The target is beta-barrel assembly-enhancing protease, or a domain of it: MSGDEFRTPEERGEHVYELLERGRALLAAGDFMAAQVPLERARRLEPDKSSIREALGRAYFRSGRFEEAREEFAAVVERYPVDDYAHYCLGRAAEKTGRHLEARRHAALAACMRPDRADYRAFLERLRAS

The starting binder is a 116-residue nanobody: EVQLVESGGGLVQAGGSLGLSCSASGLISSIYDTGWYRQAPGKQREFVARIDFRDSIDYADTVKGRFTISRDNAKNTVYLQMNSLKPEDTAVYYCSSGGWLDPDYWGQGTLVTVSS

This is the structural model for those sequences.
């Protein structure tokens, strides 16, 4: 049972920010499993906040939880369909889960949105060669 | 393979400026989530500045307003402009780059010495 009851939206937002910052610090330290705890709590409080979903997606991906990573990046893409890096991340997670057509689709979208990003093009070329 | 190469270190008088660069060789996604760290003799490595995959930037409190991080995607290079340098900024400066989803890579470091 969470003790996350708040009197005002500002109090909740401050707590979510603290949880997100804690998660980000753990991600920066390479503690990807540990980062999931504050980030999952933050997601419970603000489930539509893309910065939380993005951070969780990283934590899941870097700890080998690729299906969970894919779900988080898909949520970011759904809310912000022109977010080129979210498409790239979704493509990477889709590849890891064997969803090759999904991976190619999102890799192509990222490369189309940002043709200046050599990493997006390299990822797309790798998917097309496999 | 990925290699990170820092450059731009040297000796500078207090109040002076230096520009550091971190270049990546090879085809990598890691340059898009890059940070600068520093280690003074006898101290632990500390965070200086970071630019993430969305061009969001963070600085350590001790360098805010004096240091500027930037990225050039065409050159696969991240820069750290250091102004108003203090003797306390003396350290070996390391760049670390990881693709948001990839393992981190570290450069070998470049020495910055700020004399009073």
């Amino acid at each position: 049972m969470s003790g996350d009851e708040f009197r005002t939206p500002e109090e909740r937002g401050e707590h979510v920010y603290e949880l997100l910052e804690r998660g980000r610090a753990l991600l920066a330290a390479g503690d990807f499993m540990a980062a999931q705890v504050p980030l999952e709590r933050a997601r419970r409080l603000e489930p539509d906040k893309s910065s939380i979903r993005e951070a969780l997606g990283r934590a899941y991906f870097r700890s080998g939880r690729f299906e969970e990573a894919r779900e988080e990046f898909a949520a970011v893409v759904e809310r912000y369909p022109v977010d080129d890096y979210a498409h790239y991340c979704l493509g990477r997670a889709a590849e890891k889960t064997g969803r090759h057509l999904e991976a190619r689709r999102h890799a192509a979208l990222a490369a189309c949105m940002r043709p200046d990003r050599a990493d997006y093009r390299a990822f797309l070329e790798r998917l097309r060669a496999s | 393979e990925v290699q990170l190469v820092e450059s731009g270190g040297g000796l500078v008088q207090a109040g002076g400026s230096l520009g550091l660069s971190c270049s990546a060789s090879g085809l990598i996604s890691s340059i898009y989530d890059t940070g600068w760290y520093r280690q003074a003799p006898g101290k632990q490595r500390e965070f200086v500045a970071r630019i993430d995959f969305r061009d969001s930037i963070d600085y350590a409190d001790t360098v805010k307003g004096r240091f500027t991080i930037s990225r050039d995607n065409a050159k696969n290079t991240v820069y750290l402009q250091m102004n108003s340098l203090k003797p306390e900024d003396t350290a070996v400066y390391y760049c670390s780059s990881g693709g948001w989803l990839d393992p981190d890579y570290w450069g070998q470091g470049t020495l910055v010495t700020v004399s009073s």

The site is largely helical. Target residues F61, F73, Y85, Y88 and C89 form a mostly aromatic patch, with charged neighbors including E54, R58, R62 and R92. The nanobody meets it mainly through W100, L101 and D102 in its CDR3 loop, along with F53 and R54 in CDR2. Numbering is sequential along each chain, not by an antibody scheme.

All structures and outcomes here are computed rather than measured, so real binding may differ. Each mutant is compared with its parent, the best design so far, and its mutations are kept only if it scores above that parent.

Problem: What does R50F + P103E do to the starting design?

Solution: The mutant scores below the parent. Binder R50 has no stable contact to lose, and P103 only grazes target R62, yet the mutant cannot be placed reliably on the target. The old contacts don't explain why.

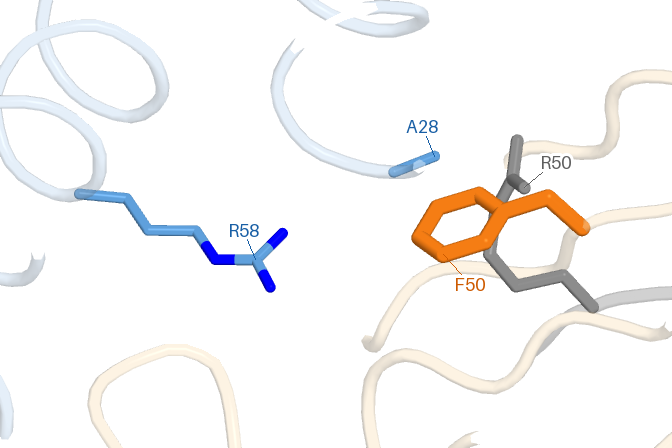
R50F near target A28 and R58, with the old side chain gray, the new one orange and target residues blue. Only one of the repeated predictions is pictured each time, with dashes for its possible hydrogen bonds; the discussion ignores those that don't recur across predictions.

Problem: How does D102P + D104N fare in CDR3?

Solution: It is expected to hurt badly. Binder D102 makes a salt bridge with target R92 and a backbone hydrogen bond to target R62, which binder D104 merely brushes. Proline removes the charge and constrains the backbone, which may be why no convincing binding mode emerges.

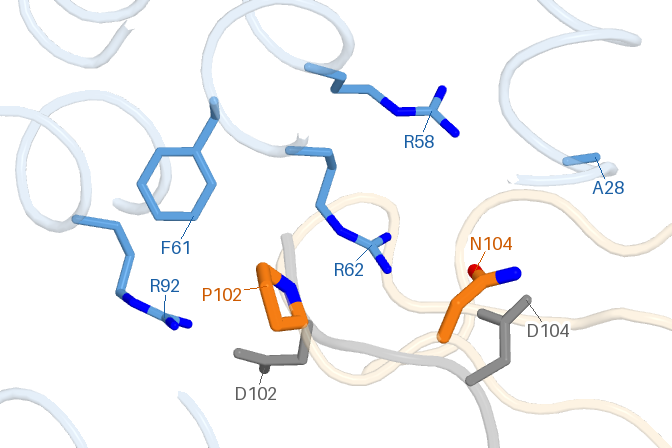
D102P + D104N with target R58, F61, R62 and R92.

Problem: What about S29H + D102A?

Solution: This scores far below the parent, and its placement is uncertain. Binder S29, in CDR1, only skims target Y88, R92 and D119. Alanine at 102 cannot form the salt bridge with target R92, making it the likelier culprit.

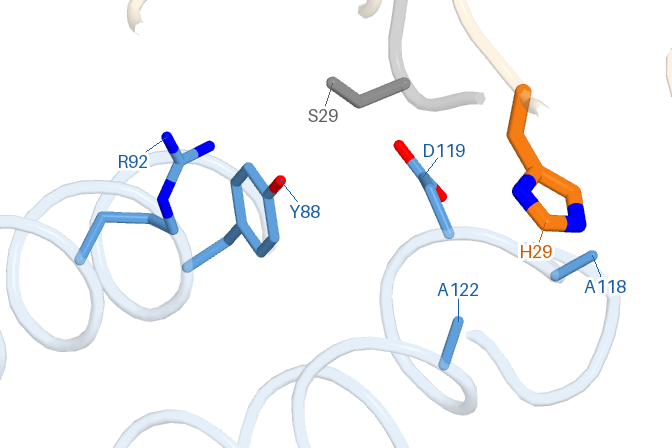
S29H, laid onto the parent's pose, near target Y88, R92 and D119.

Problem: Does F53W + W100K help or hurt?

Solution: The pair is expected to hurt a great deal. In the parent, both aromatics rest against target E54 and Y85, and W100 also meets target R58. The mutant has no dependable pose, perhaps because lysine brings positive charge toward that arginine, though the bulkier W53 could contribute.

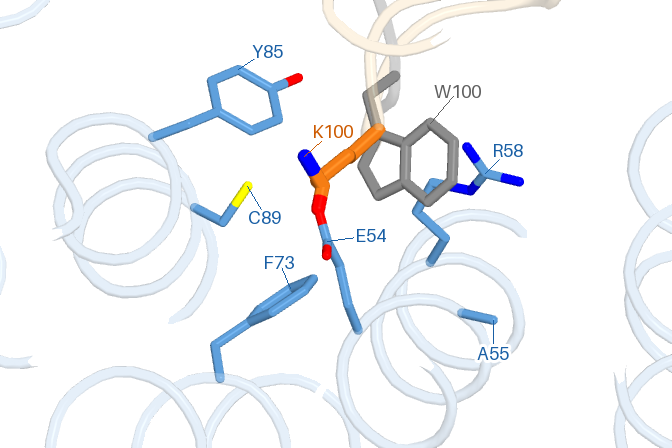
W100K among target E54, R58, F73 and Y85.

Problem: What comes of D58Y + W100I?

Solution: The mutant scores far above the parent and replaces it. In CDR2, Y58 lies against target R24, A25 and A28, where aspartate had no lasting contact. I100 sits against target Y85 and Y88, and its backbone hydrogen bond goes to target R92 instead of R58.

The nanobody shifts, so that framework Y37 hydrogen-bonds to the backbone of target A28, and framework F47 covers target A28 and A29. Burying this second, alanine-rich patch plausibly helps, but neither mutation can be credited alone.

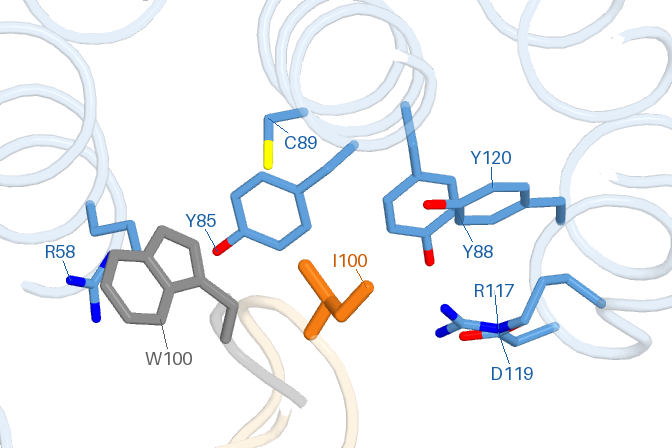
W100I with target R58, Y85, Y88 and C89.

Problem: How do two glutamates, R50E + F53E, affect the design?

Solution: They are expected to hurt severely, and the model finds no reliable placement. In the parent, R50 leans on target A28 and F53 on target Y85. Carboxylates are probably poor partners for a methyl group and an aromatic ring.

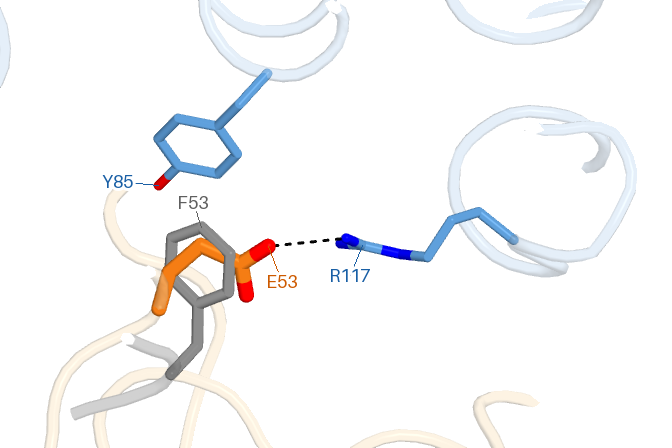
F53E beside target Y85 and R117.

Problem: Where does D102Q + D104P land?

Solution: It scores far below the parent. Q102 only grazes target R62 and R92, giving up aspartate's hydrogen bond and salt bridge, while binder position 104 stays marginal. This suggests that polarity without charge is not enough at 102.

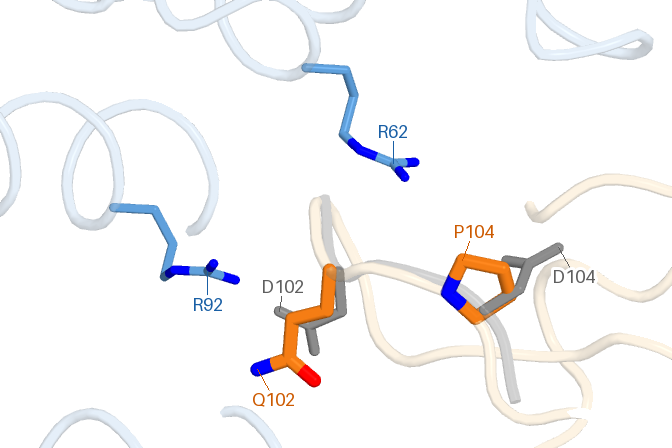
D102Q + D104P beside target R62 and R92.

Problem: What happens with the hydrophobic swaps I100M + L101F?

Solution: The mutant scores far below the parent. M100 keeps target Y85 but loses target Y88 and the hydrogen bond to R92. F101 occupies leucine's pocket of target F61, F73, C89 and R92, trading R58 for Y88. Gains elsewhere, including a salt bridge from binder D104 to target R62, apparently don't compensate.

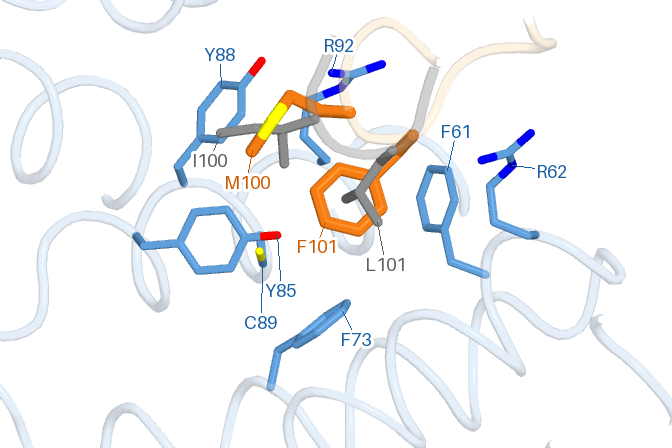
I100M + L101F among target F61, F73, Y85, Y88 and R92.

Problem: What is the effect of I57T + I100P?

Solution: It is expected to hurt. Binder position 57 makes no persistent contact either way. P100 still touches target Y85 but loses target Y88 and the backbone bond to R92, the more likely cause.

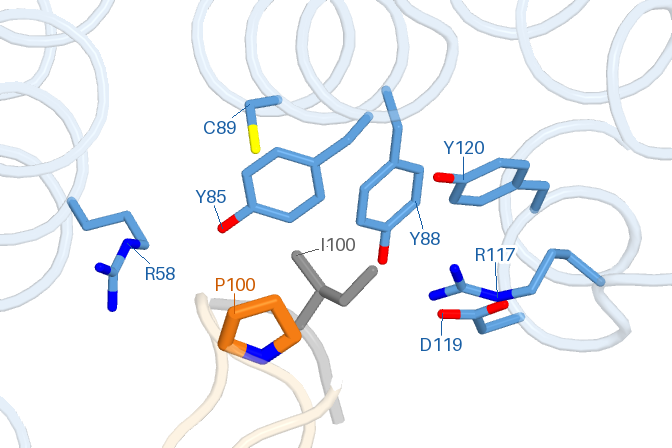
I100P with target R58, Y85 and Y88.

Problem: How does D55G + G98S compare?

Solution: It scores above the parent, so both mutations carry forward. Neither binder position, in CDR2 and CDR3 respectively, holds a contact before or after, so contacts offer no explanation. Adding and removing glycines may change the shapes the loops prefer.

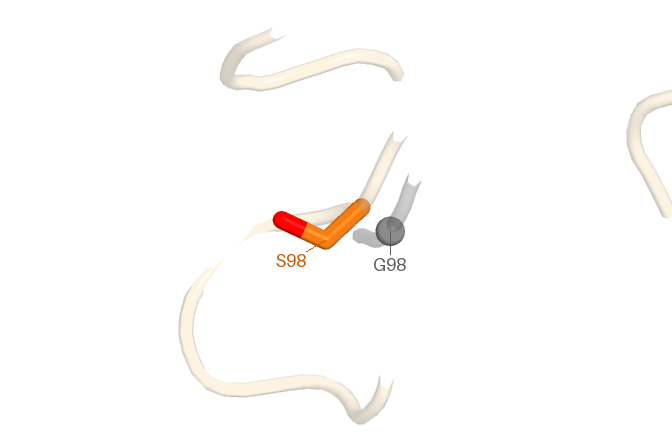
G98S, with no target residue close enough to draw.

Problem: What follows from Y32A + D102W?

Solution: These are expected to hurt heavily, leaving the pose unresolved. Binder Y32 has no regular target partner in this parent. Suspicion falls on tryptophan, which puts neutral bulk where aspartate paired with target R92.

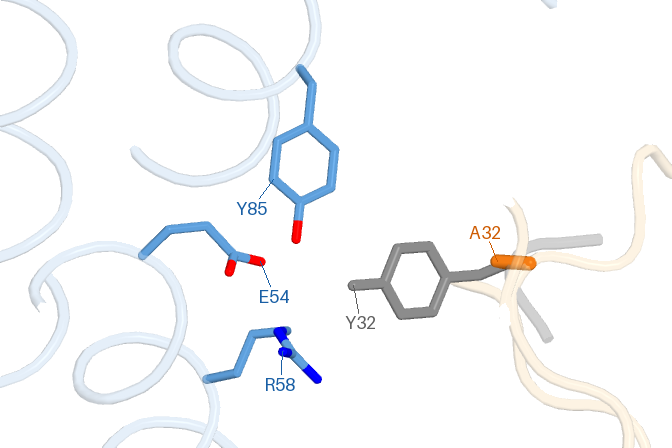
Y32A, laid onto the parent's pose, with target E54, R58 and Y85.

Problem: How does I57T + Y58I play out in CDR2?

Solution: It is expected to help, and the mutant becomes the parent. T57 still makes no lasting contact. I58 retains target R24 and A25 while releasing A28, and binder I31 picks up target R117. A compact hydrophobe seems sufficient at 58, although either mutation could drive the gain.

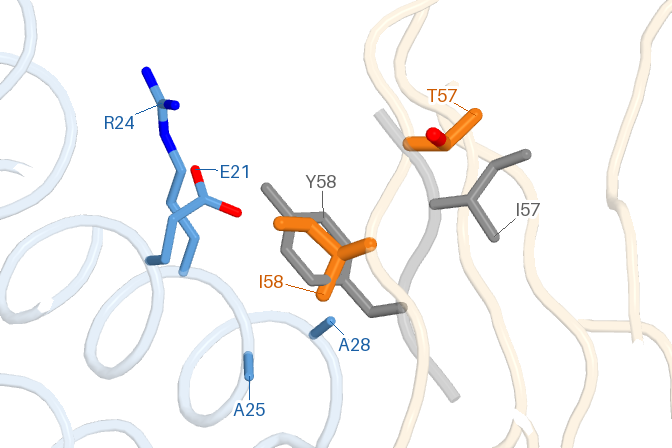
I57T + Y58I near target E21, R24, A25 and A28.

Problem: What do two tyrosines, I31Y + F53Y, bring?

Solution: The mutant scores far below the parent. In CDR1, I31 nestles against target R117 and D119, whereas Y31 holds neither. Y53 stays on target Y85, but binder I100 loses its hydrogen bond to target R92. The ring at 31 may fit poorly, though it isn't tested alone.

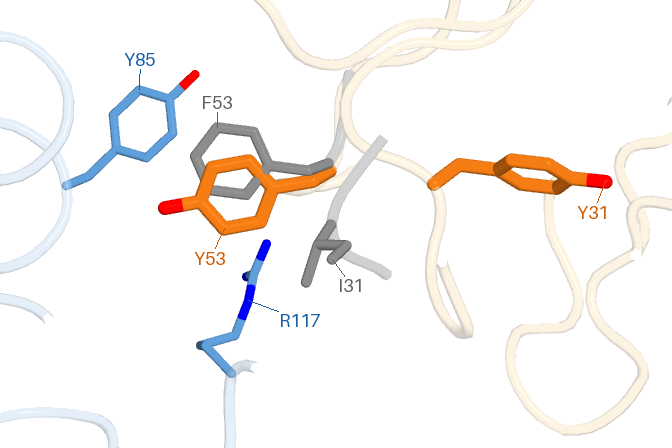
I31Y + F53Y near target Y85 and R117, with the parent laid onto the new pose.

Problem: Does S98G + I100P help or hurt?

Solution: It is expected to hurt. Binder position 98 remains without a stable contact, and proline again gives up target Y88 and the R92 bond. Binder Y32 replaces I31 on target R117, and binder R54 gains a salt bridge with target D83. The repeated losses point toward proline without isolating it.

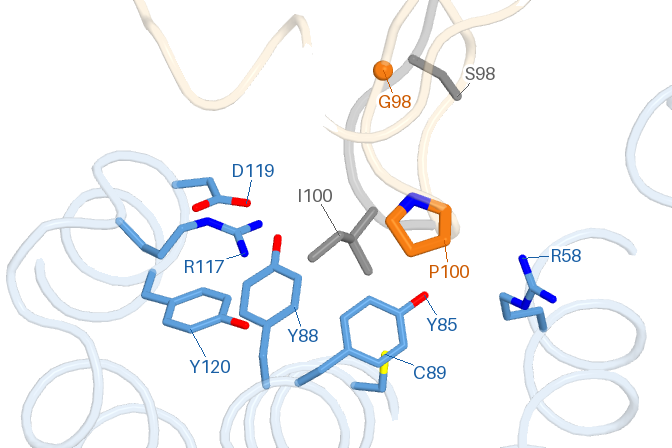
S98G + I100P with target Y85, Y88 and R117.

Problem: What do two phenylalanines, I58F + I100F, do?

Solution: Together they score far below the parent. F58 adds target A28, while F100 leaves target Y88 and R92 for E54, R58, F73 and C89, keeping Y85. The nanobody shifts, gaining a salt bridge from its D33 to target R58 but losing the one from its R54 to target E54. Binder I31 and F53 also lose packing, and these costs seem to outweigh the gains.

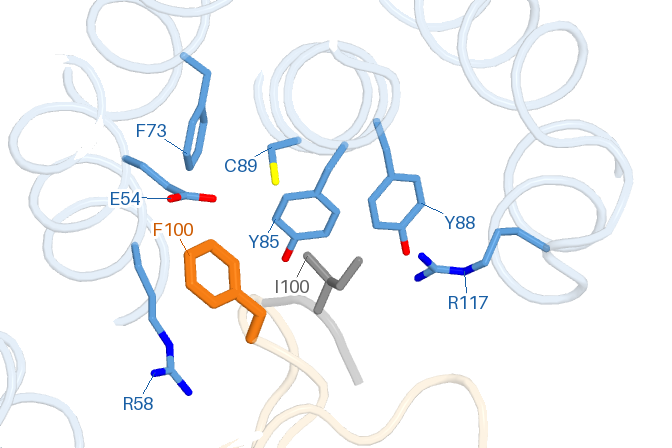
I100F among target E54, R58, F73, Y85 and Y88.

Problem: What is the result of R54F + I100M?

Solution: This pair is expected to hurt greatly. In the parent, R54 pairs with target E54 and rests on target Y85. The mutant docks differently: F54 takes the pocket around target F61, F73 and C89, while M100 moves from target Y88 and R92 toward E54, V76 and A86. The new aromatic may compete with CDR3 for that pocket.

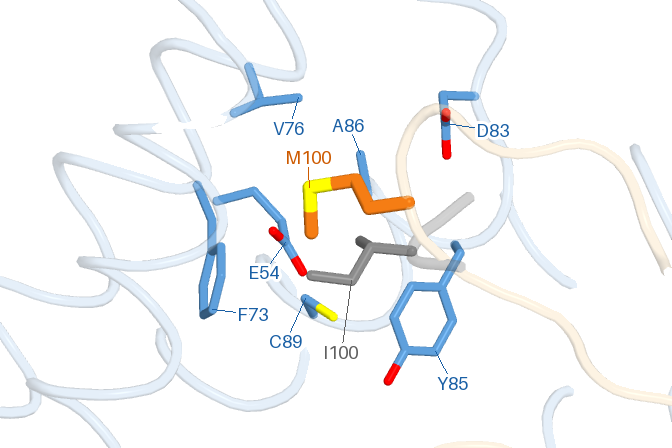
I100M near target E54, F73, V76 and Y85, with the parent laid onto the new pose.

Problem: How does R50T + I100Y turn out?

Solution: It scores far below the parent. The shorter T50 hardly reaches target A28. Y100 leaves target Y88 and R92, hydrogen-bonding instead with target E54, R58 and R62. In the shifted pose, binder D33 and S98 gain polar contacts, but I31, F53 and R54 lose packing. As with tryptophan and phenylalanine, a ring at 100 appears to favor a poorer arrangement.

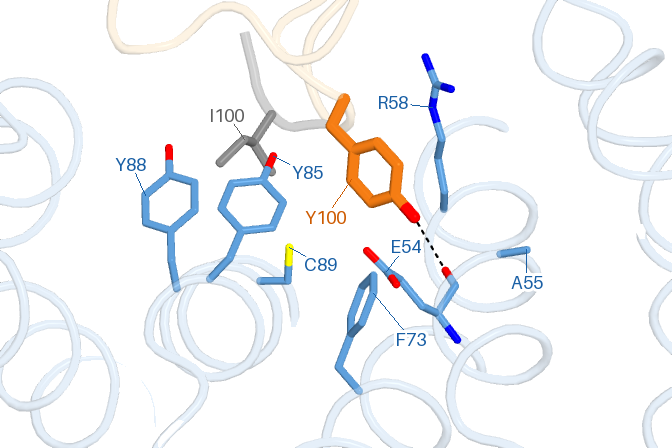
I100Y among target E54, R58, F73 and Y85.

The best design carries D55G + I57T + D58I + G98S + W100I, scores far above the start and has a confidently predicted interface: EVQLVESGGGLVQAGGSLGLSCSASGLISSIYDTGWYRQAPGKQREFVARIDFRGSTIYADTVKGRFTISRDNAKNTVYLQMNSLKPEDTAVYYCSSSGILDPDYWGQGTLVTVSS

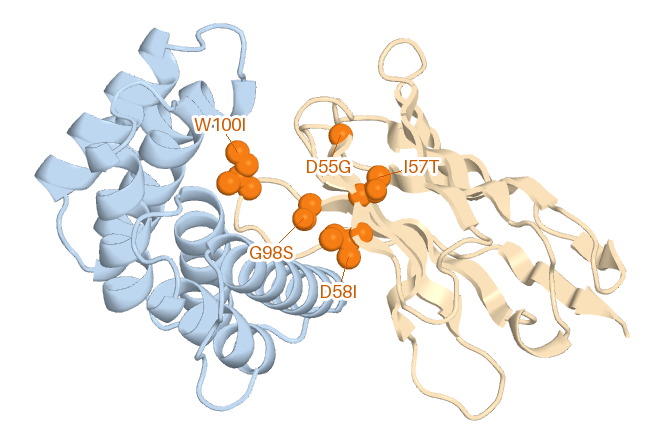
The final complex, with the target pale blue, the binder pale orange and side chains that differ from the start as orange spheres.

Against this target, the predictions favor a CDR3 built on three residues. I100 supplies a branched hydrophobe for target Y85 and Y88, L101 fills the pocket around target F61, F73 and C89, and D102 offers a negative charge to target R92 and a backbone bond to R62.

Around that core, the favored design sets aromatic F53 on target Y85, positive R54 against target E54, and aliphatic I31 on target R117 and D119. Binder I58, Y37, F47 and R50 cover the second patch at target R24, A25, A28 and A29, mostly through packing. Binder G55 and S98 are expected to help as a pair, without direct contact.

The predictions disfavor losing the acid at binder position 102, putting aromatics, methionine, proline or lysine at 100, enlarging 31 or 101, making 50 and 53 acidic, or placing phenylalanine at 54. Because every mutation comes with a partner, the recurring patterns at 100 and 102 are the firmest guides.